# Changing a minibinder for a bacterial RES domain-containing protein

The target is a bacterial RES domain-containing protein.

Target sequence: MRCFRLVKARHALDAFGGSGARAFGGRWNLAGTPMVYAAEALSLAALETFVHFSGEERAVAFLSYAIDIPDDAVMDLAPRDLPPDWRAEVVPASTQAVGSRWQASMQSVALRVPSVIVPSEACVLLNPEHPDTRRVTLHYPEPFSFDPRLWK

Starting binder sequence: MSEEIKEAVKKARELGLSEELIDSAVEVAELTGAKVISVDEKGFKLEVPLKNGFKMELVLPLKEEKIEAIKKWAKEFAKR

Predicted structure:
Amino acid sequence: MRCFRLVKARHALDAFGGSGARAFGGRWNLAGTPMVYAAEALSLAALETFVHFSGEERAVAFLSYAIDIPDDAVMDLAPRDLPPDWRAEVVPASTQAVGSRWQASMQSVALRVPSVIVPSEACVLLNPEHPDTRRVTLHYPEPFSFDPRLWK
Amino acid sequence: MSEEIKEAVKKARELGLSEELIDSAVEVAELTGAKVISVDEKGFKLEVPLKNGFKMELVLPLKEEKIEAIKKWAKEFAKR
Repeated sequence: MRCFRLVKARHALDAFGGSGARAFGGRWNLAGTPMVYAAEALSLAALETFVHFSGEERAVAFLSYAIDIPDDAVMDLAPRDLPPDWRAEVVPASTQAVGSRWQASMQSVALRVPSVIVPSEACVLLNPEHPDTRRVTLHYPEPFSFDPRLWK
Repeated sequence: MSEEIKEAVKKARELGLSEELIDSAVEVAELTGAKVISVDEKGFKLEVPLKNGFKMELVLPLKEEKIEAIKKWAKEFAKR
């Protein structure tokens, strides 16, 4: 499968270490757990990034990484394992526990989870500590710019 | 220069790729520790090893500014 990760250009060299998520936690990981967040489409990656803008990002350069993962290295989060509060505005401990348990279990290098922003679409979590990272191919990143009309 | 890189250079010359492109590909491969995946009439495909087992595909030729960025990135990679 192909997925996409959008990062600020100043973070290009550390885009796949999972250190930001380890430091602060995310929707699908507790602080202390490294995790890399990607999306199935570049447009979804852009939306996931844009919803957190404070306006200062207008001057920030971004890079997009295309990522290829063998289909047999990707798991899907089973619908029965999706916590009822997974879309809560305040990041719920339930989804953080789900992602952190998956990461610790080493079940797969990648887990597909629903997007809170576009629930019919998926985000892709990468476990940077999984031995199957060697089966993941990153492509050299491309410059990415948000359309100026978005800043209205 | 590794035997893999020497063989890729030989094939690149047989295919008529410019010496400038070949020199660039060799320099990038040596700086990054990349493997040469393929060489064809359009250029080189390299595979750069990254931390945590990830790998990056890099296709040459590239614009000079991108090559300079890769060299700077490769220097930082070697420090890690």

All structures and outcomes described here are computed predictions, not laboratory measurements.

1. Problem: What does K63D do to the starting binder, whose Lys63 sits in a loop with no lasting target contact? Solution: The change is predicted to be strongly beneficial, and this mutant becomes the baseline. Asp63 also stays clear of the target. Elsewhere, binder Phe77 now rests against target Leu13, while binder Lys66 loses its salt bridge to target Glu142. The charge reversal may act indirectly, but the contacts do not explain so large a gain.

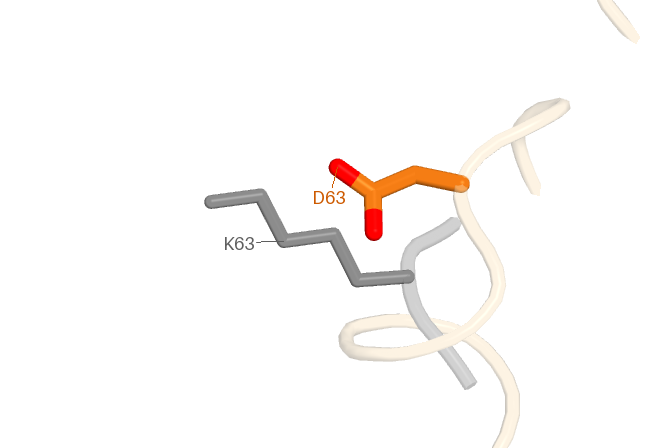
K63D has no target residue near enough to draw; in the close-ups, old side chains are gray, new ones orange and target residues blue. Each close-up shows one of several predicted models, with close polar atoms joined by dashes; only those that persist from model to model count as bonds in the text.

2. Problem: Binder Phe77, in the third helix, lies against target Leu13, so what follows from F77S? Solution: The modelled interaction gets weaker, and the baseline stays. Ser77 loses Leu13, as does binder Arg80, and binder Glu57 and Trp73 lose contacts with target Tyr140. Binder Lys66 picks up Tyr140 and regains its salt bridge, without making up the difference. A small polar side chain probably cannot cover the greasy leucine.

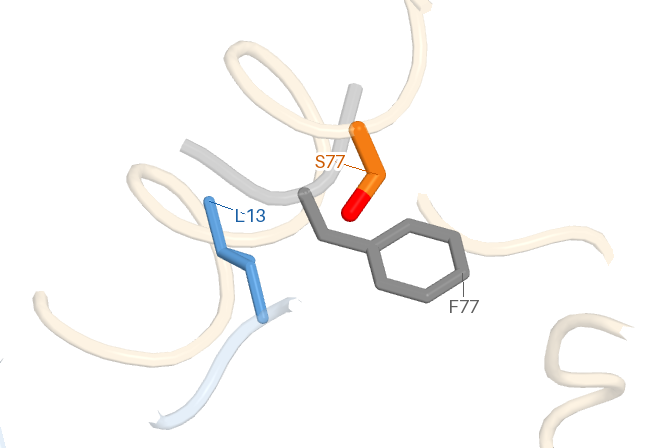
F77S is shown with target Leu13.

3. Problem: How does F77H fare, placing a different ring where binder Phe77 meets target Leu13? Solution: It is predicted to be strongly deleterious and is dropped. His77 still touches Leu13, yet the surrounding contacts rearrange just as they do with serine. Both results suggest that this position prefers a nonpolar side chain, although the contacts leave open why histidine does worse.

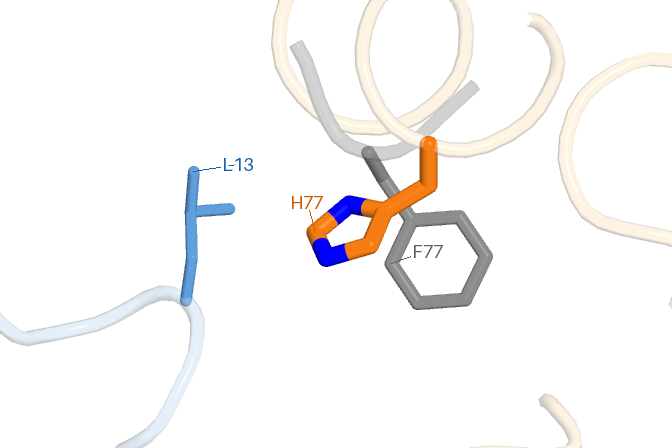
F77H is shown beside target Leu13.

4. Problem: Binder Asn52, in the loop before the third strand, leans on target Pro128 and makes a backbone hydrogen bond to target Thr133. What is the effect of N52S? Solution: The modelled interaction gets much weaker, so Asn52 stays. Ser52 only grazes the target's Phe16, Gly17, Pro128 and Thr133, and the hydrogen bond is gone, though binder Phe54 adds target Leu126. The longer asparagine probably seats this loop in a way serine cannot.

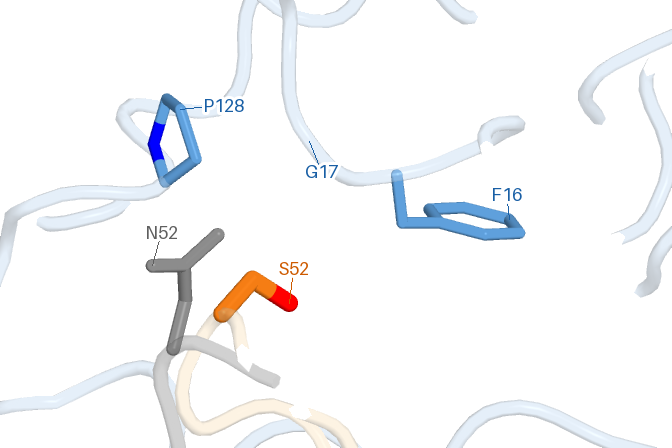
N52S is shown with target Phe16, Gly17 and Pro128.

5. Problem: Binder Glu57, in the third strand, touches target Thr137 and His139 and pairs its backbone with target Leu138 and Tyr140, while binder Phe77 touches target Leu13. What comes of E57Q/F77L? Solution: The pair is predicted to be beneficial and joins the baseline. Gln57 keeps the backbone pairing and Thr137 but lets go of His139. Leu77 holds on to Leu13, while binder Trp73 loses it. An aromatic ring is apparently unnecessary at 77, but neither change can be credited alone.

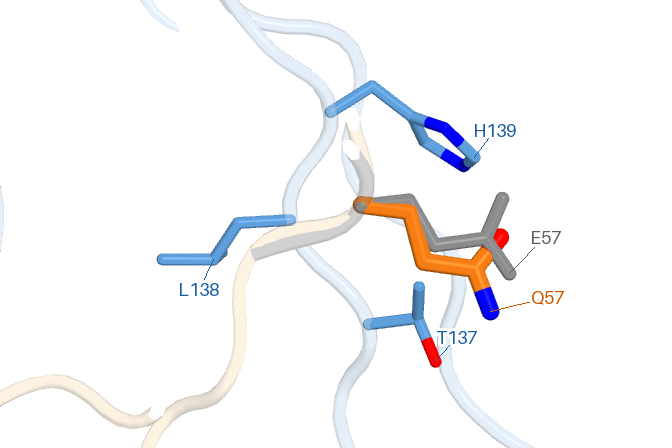
The E57Q change is shown with target Thr137, Leu138 and His139.

6. Problem: What happens with F54D, given that binder Phe54, in the third strand, nestles among the target's Phe16, Pro128, Thr133, Val136 and Leu138? Solution: The prediction is strongly deleterious, and the mutant is discarded. The binder can no longer be placed reliably on the target, so there are no trustworthy new contacts to read. Aspartate probably both underfills this largely hydrophobic pocket and brings a charge that is costly to bury.

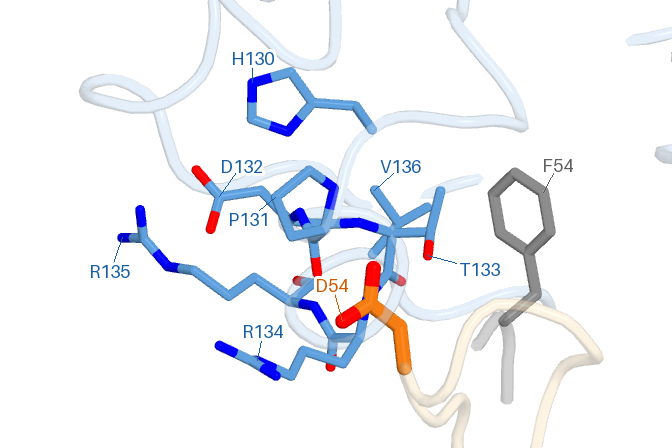
F54D, overlaid on the baseline's pose, is shown with the target stretch from His130 to Val136.

7. Problem: Binder Lys55 hydrogen-bonds to the backbones of target Arg134 and Leu138 and touches target Thr137. Binder Met56 lies against the target's Tyr65, Leu138, His139 and Tyr140, and binder Arg80 reaches target Leu13. How does K55A/M56F/R80M compare? Solution: The modelled interaction gets far weaker, and the baseline holds. Ala55 retains only the Leu138 backbone pairing, Phe56 trades Tyr140 for target Phe16, and Met80 leaves the target. Despite some gains elsewhere, binder Gln57 loses its backbone bond to Tyr140 and binder Leu77 loses Leu13. A rigid ring at 56 may disturb the strand pairing, but the other changes could also be responsible.

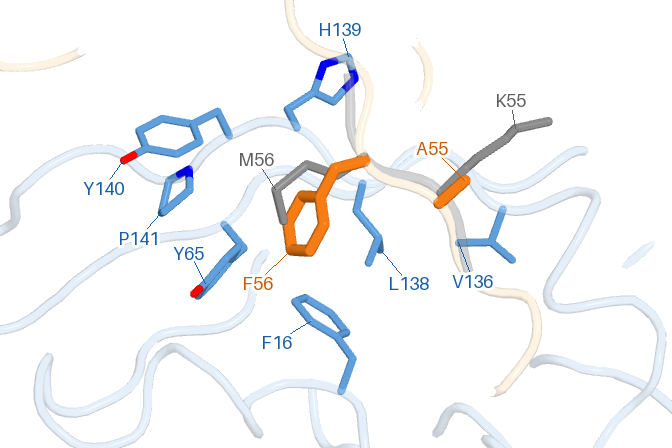
K55A and M56F are shown with target residues including Phe16, Tyr65, Leu138 and Tyr140.

8. Problem: Binder Leu50, in the second strand, only brushes target Leu138, while binder Gln57 touches target Thr137 and pairs with the target's backbone. Where does L50I/Q57E lead? Solution: This mutant is predicted to be deleterious and is set aside. Ile50 remains a marginal contact, and Glu57 keeps the pairing but swaps Thr137 for target His139. Together with mutant 5, this suggests a preference for uncharged glutamine at 57, although the branched isoleucine could instead be upsetting the binder's own packing.

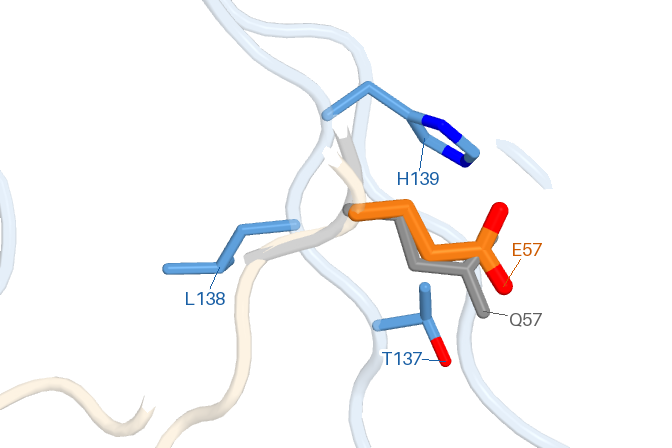
The Q57E change is shown with target Thr137, Leu138 and His139.

9. Problem: What does F54G do, removing the binder side chain that sits between target Phe16, Val136, Leu138 and their neighbours? Solution: The modelled interaction weakens sharply, and Phe54 is kept. The binder shifts, with Gly54 just skimming target Thr133. Binder Lys51 finds a salt bridge to target Asp14 and binder Lys55 makes new backbone bonds, but the earlier bonds from binder residues 52, 53 and 55 to target Thr133 and Arg134 break. Since glycine adds no charge, emptying the pocket appears damaging in itself.

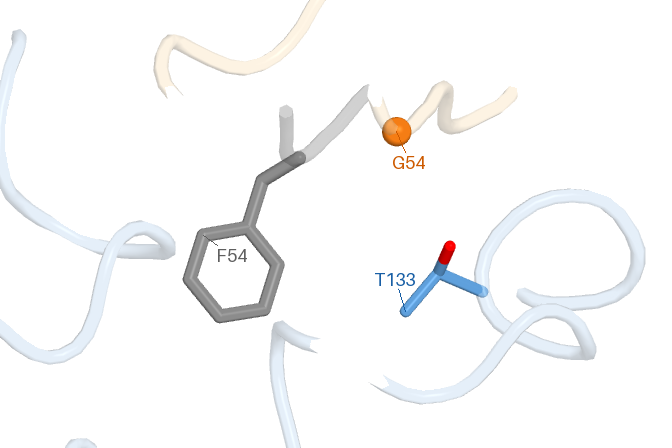
F54G is shown with target Thr133, with the old binder overlaid on the new pose.

10. Problem: Binder Gly53 opens the third strand and shares a backbone hydrogen bond with target Arg134. What is the result of G53L? Solution: The change is predicted to be deleterious and is not kept. Leu53 rests against Arg134, but the backbone bond disappears. Glycine allows backbone angles that leucine disfavors, which may matter where the loop turns into the strand.

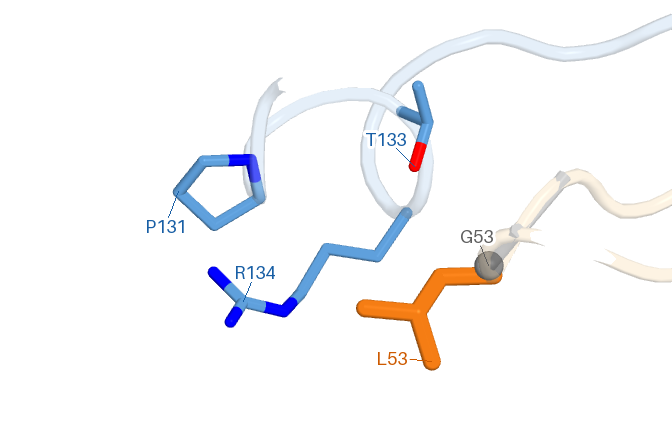
G53L is shown with target Pro131, Thr133 and Arg134.

11. Problem: In the binder's third helix, Glu76 grazes target Leu13 and Leu77 sits against it. How does E76Y/L77I play out? Solution: The modelled interaction gets weaker, leaving the baseline as it is. Tyr76 now contacts Leu13, but Ile77 and binder Arg80 do not, and binder Lys55 loses its bond to target Arg134. The tyrosine may crowd out its neighbours, or isoleucine may be the wrong shape; this mutant cannot separate the two.

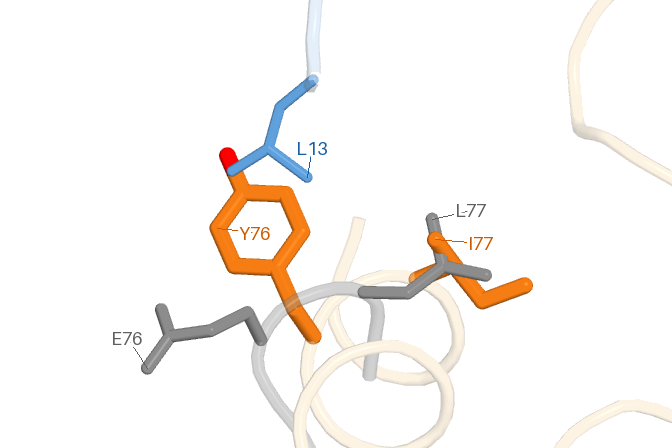
E76Y and L77I are shown with target Leu13.

12. Problem: What about E76A alone, at the binder glutamate that makes only glancing contact with target Leu13? Solution: It is predicted to be neutral, so the baseline keeps Glu76. Ala76 settles against Leu13 with no clear benefit. The position seems peripheral, needing neither its charge nor its length.

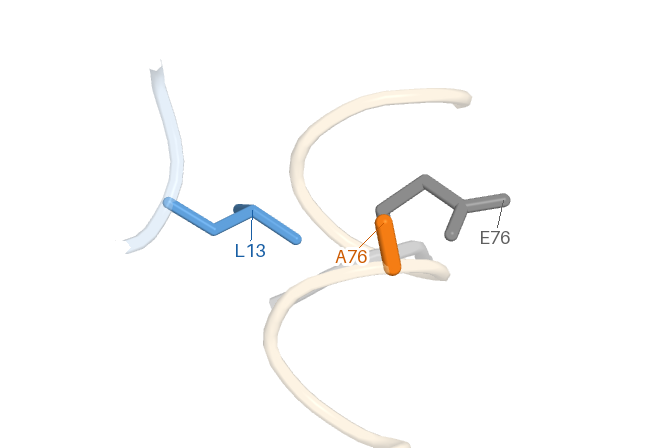
E76A is shown beside target Leu13.

13. Problem: Binder Ile37, in the first strand, has no stable target contact, binder Leu58 touches target Tyr140, and binder Arg80 touches target Leu13. What does I37L/L58V/R80Q bring? Solution: The modelled interaction gets stronger, and all three changes enter the baseline. Leu37 stays off the target, while Val58 and Gln80 keep their predecessors' partners. Binder Gly53 loses its bond to target Arg134, so that bond is apparently dispensable, and binder Lys55 loses target Thr137. Valine suits a strand, which might help, but the contacts do not explain the gain or assign it to one change.

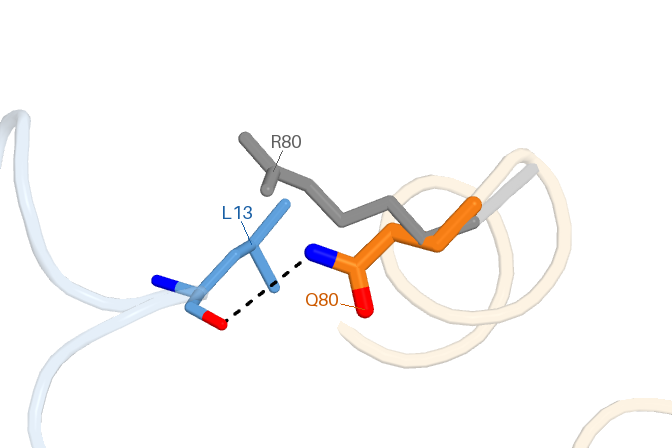
The R80Q change is shown with target Leu13.

14. Problem: How does the target pocket formed by Phe16, Pro128, Thr133, Val136 and Leu138 respond when F54Y adds a hydroxyl to the binder's ring? Solution: The predicted effect is neutral, and Phe54 remains. Tyr54 keeps the packing except for Pro128 and hydrogen-bonds to the backbone of Phe16, while binder Asn52 gains a bond to the backbone of Pro128. The ring probably does most of the work, with the new bonds roughly repaying the cost of burying a polar group.

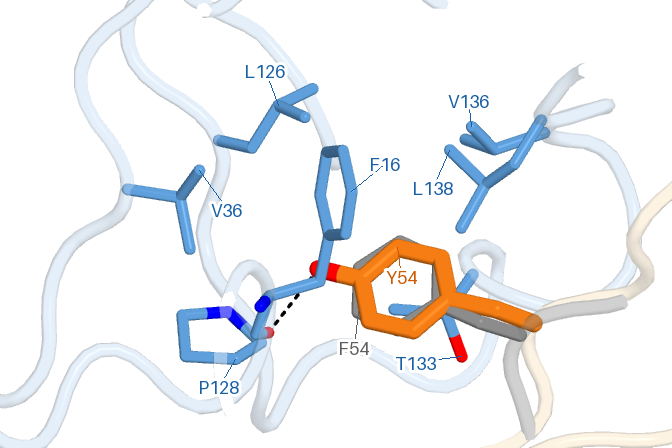
F54Y is shown with target residues including Phe16, Pro128, Thr133, Val136 and Leu138.

15. Problem: Binder Met56 spans the target's Tyr65, Leu138, His139 and Tyr140. Binder Gln57 pairs with the target strand and here touches its Thr137 and His139, and binder Ala69, in the third helix, skims Tyr140. What is the outcome of M56T/Q57M/A69M? Solution: The combination is predicted to be highly deleterious and is dropped. Thr56 reaches only Leu138, whereas Met57 and Met69 reproduce the old contacts, and binder residues 52 to 54 gain a little. Lost packing at 56 is the likeliest cause, though no mutant tests it alone.

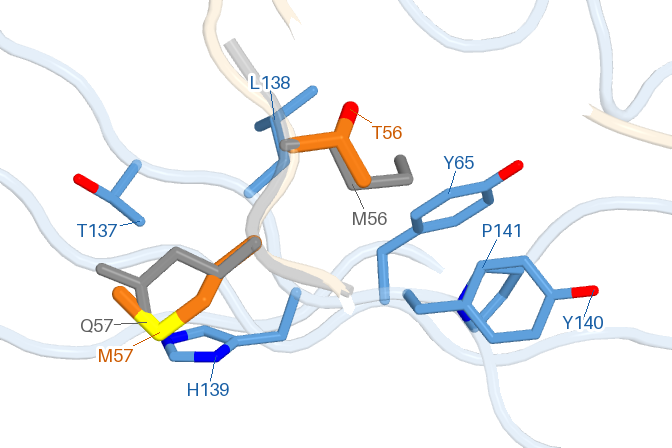
M56T and Q57M are shown with target Tyr65 and the stretch from Thr137 to Pro141.

16. Problem: Binder Ile70, in the third helix, presses against target Tyr140, so what follows from I70D? Solution: The modelled interaction gets weaker, and Ile70 is retained. Asp70 has no lasting target contact, and binder Leu62 meets Tyr140 instead. A short, charged side chain is probably a poor cover for the tyrosine ring.

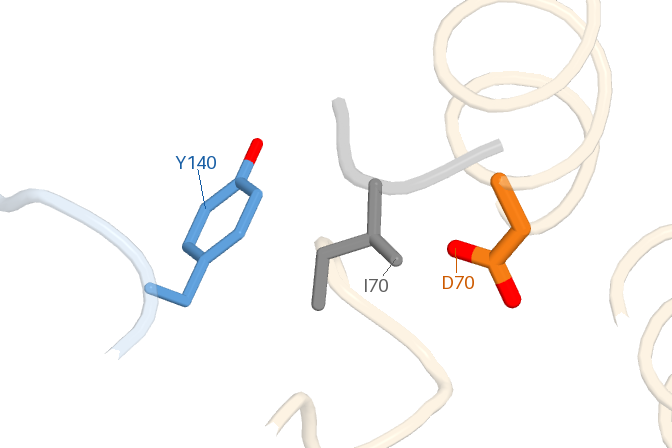
I70D is shown with target Tyr140.

The best design overall is mutant 13, which carries I37L/E57Q/L58V/K63D/F77L/R80Q. Its modelled interaction is much stronger than the starting binder's, and its interface is predicted with confidence.

Final binder sequence: MSEEIKEAVKKARELGLSEELIDSAVEVAELTGAKVLSVDEKGFKLEVPLKNGFKMQVVLPLDEEKIEAIKKWAKELAKQ

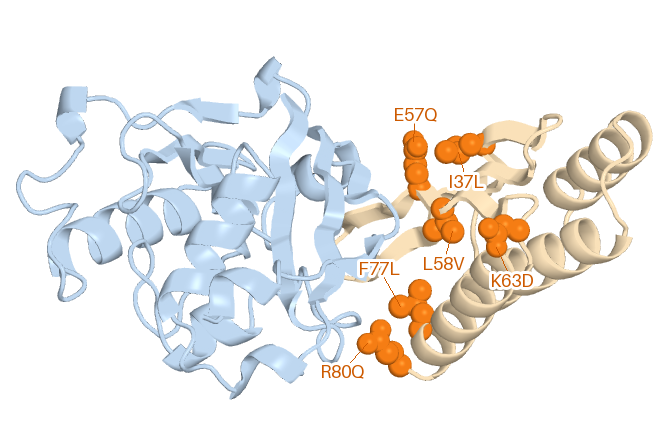
The final complex is shown with the target in pale blue, the binder in pale orange and the side chains that differ from the start as orange spheres.

What does this target want? The predictions favor a binder strand whose residues 55 and 57 pair with the backbone of target Leu138 and Tyr140. Binder position 54 anchors it with an aromatic ring, phenylalanine or tyrosine, in the pocket around target Phe16, Val136 and Leu138. Asn52 and Gly53 suit the approach to that strand. With less certainty, because they were tested alongside other changes, the predictions also favor Lys55, a long, flexible methionine at 56 and glutamine at 57.

Beside the strand, they favor nonpolar cover for target Tyr140 from binder Val58, Ile70 and Trp73, and for target Leu13 from leucine or phenylalanine at 77. Asp63 is favored over lysine despite lying off the interface, while position 76 accepts glutamate or alanine. The predictions argue against emptying the pocket at 54 or putting aspartate in it, shortening Asn52, adding bulk at 53, and placing polar side chains at 70 or 77.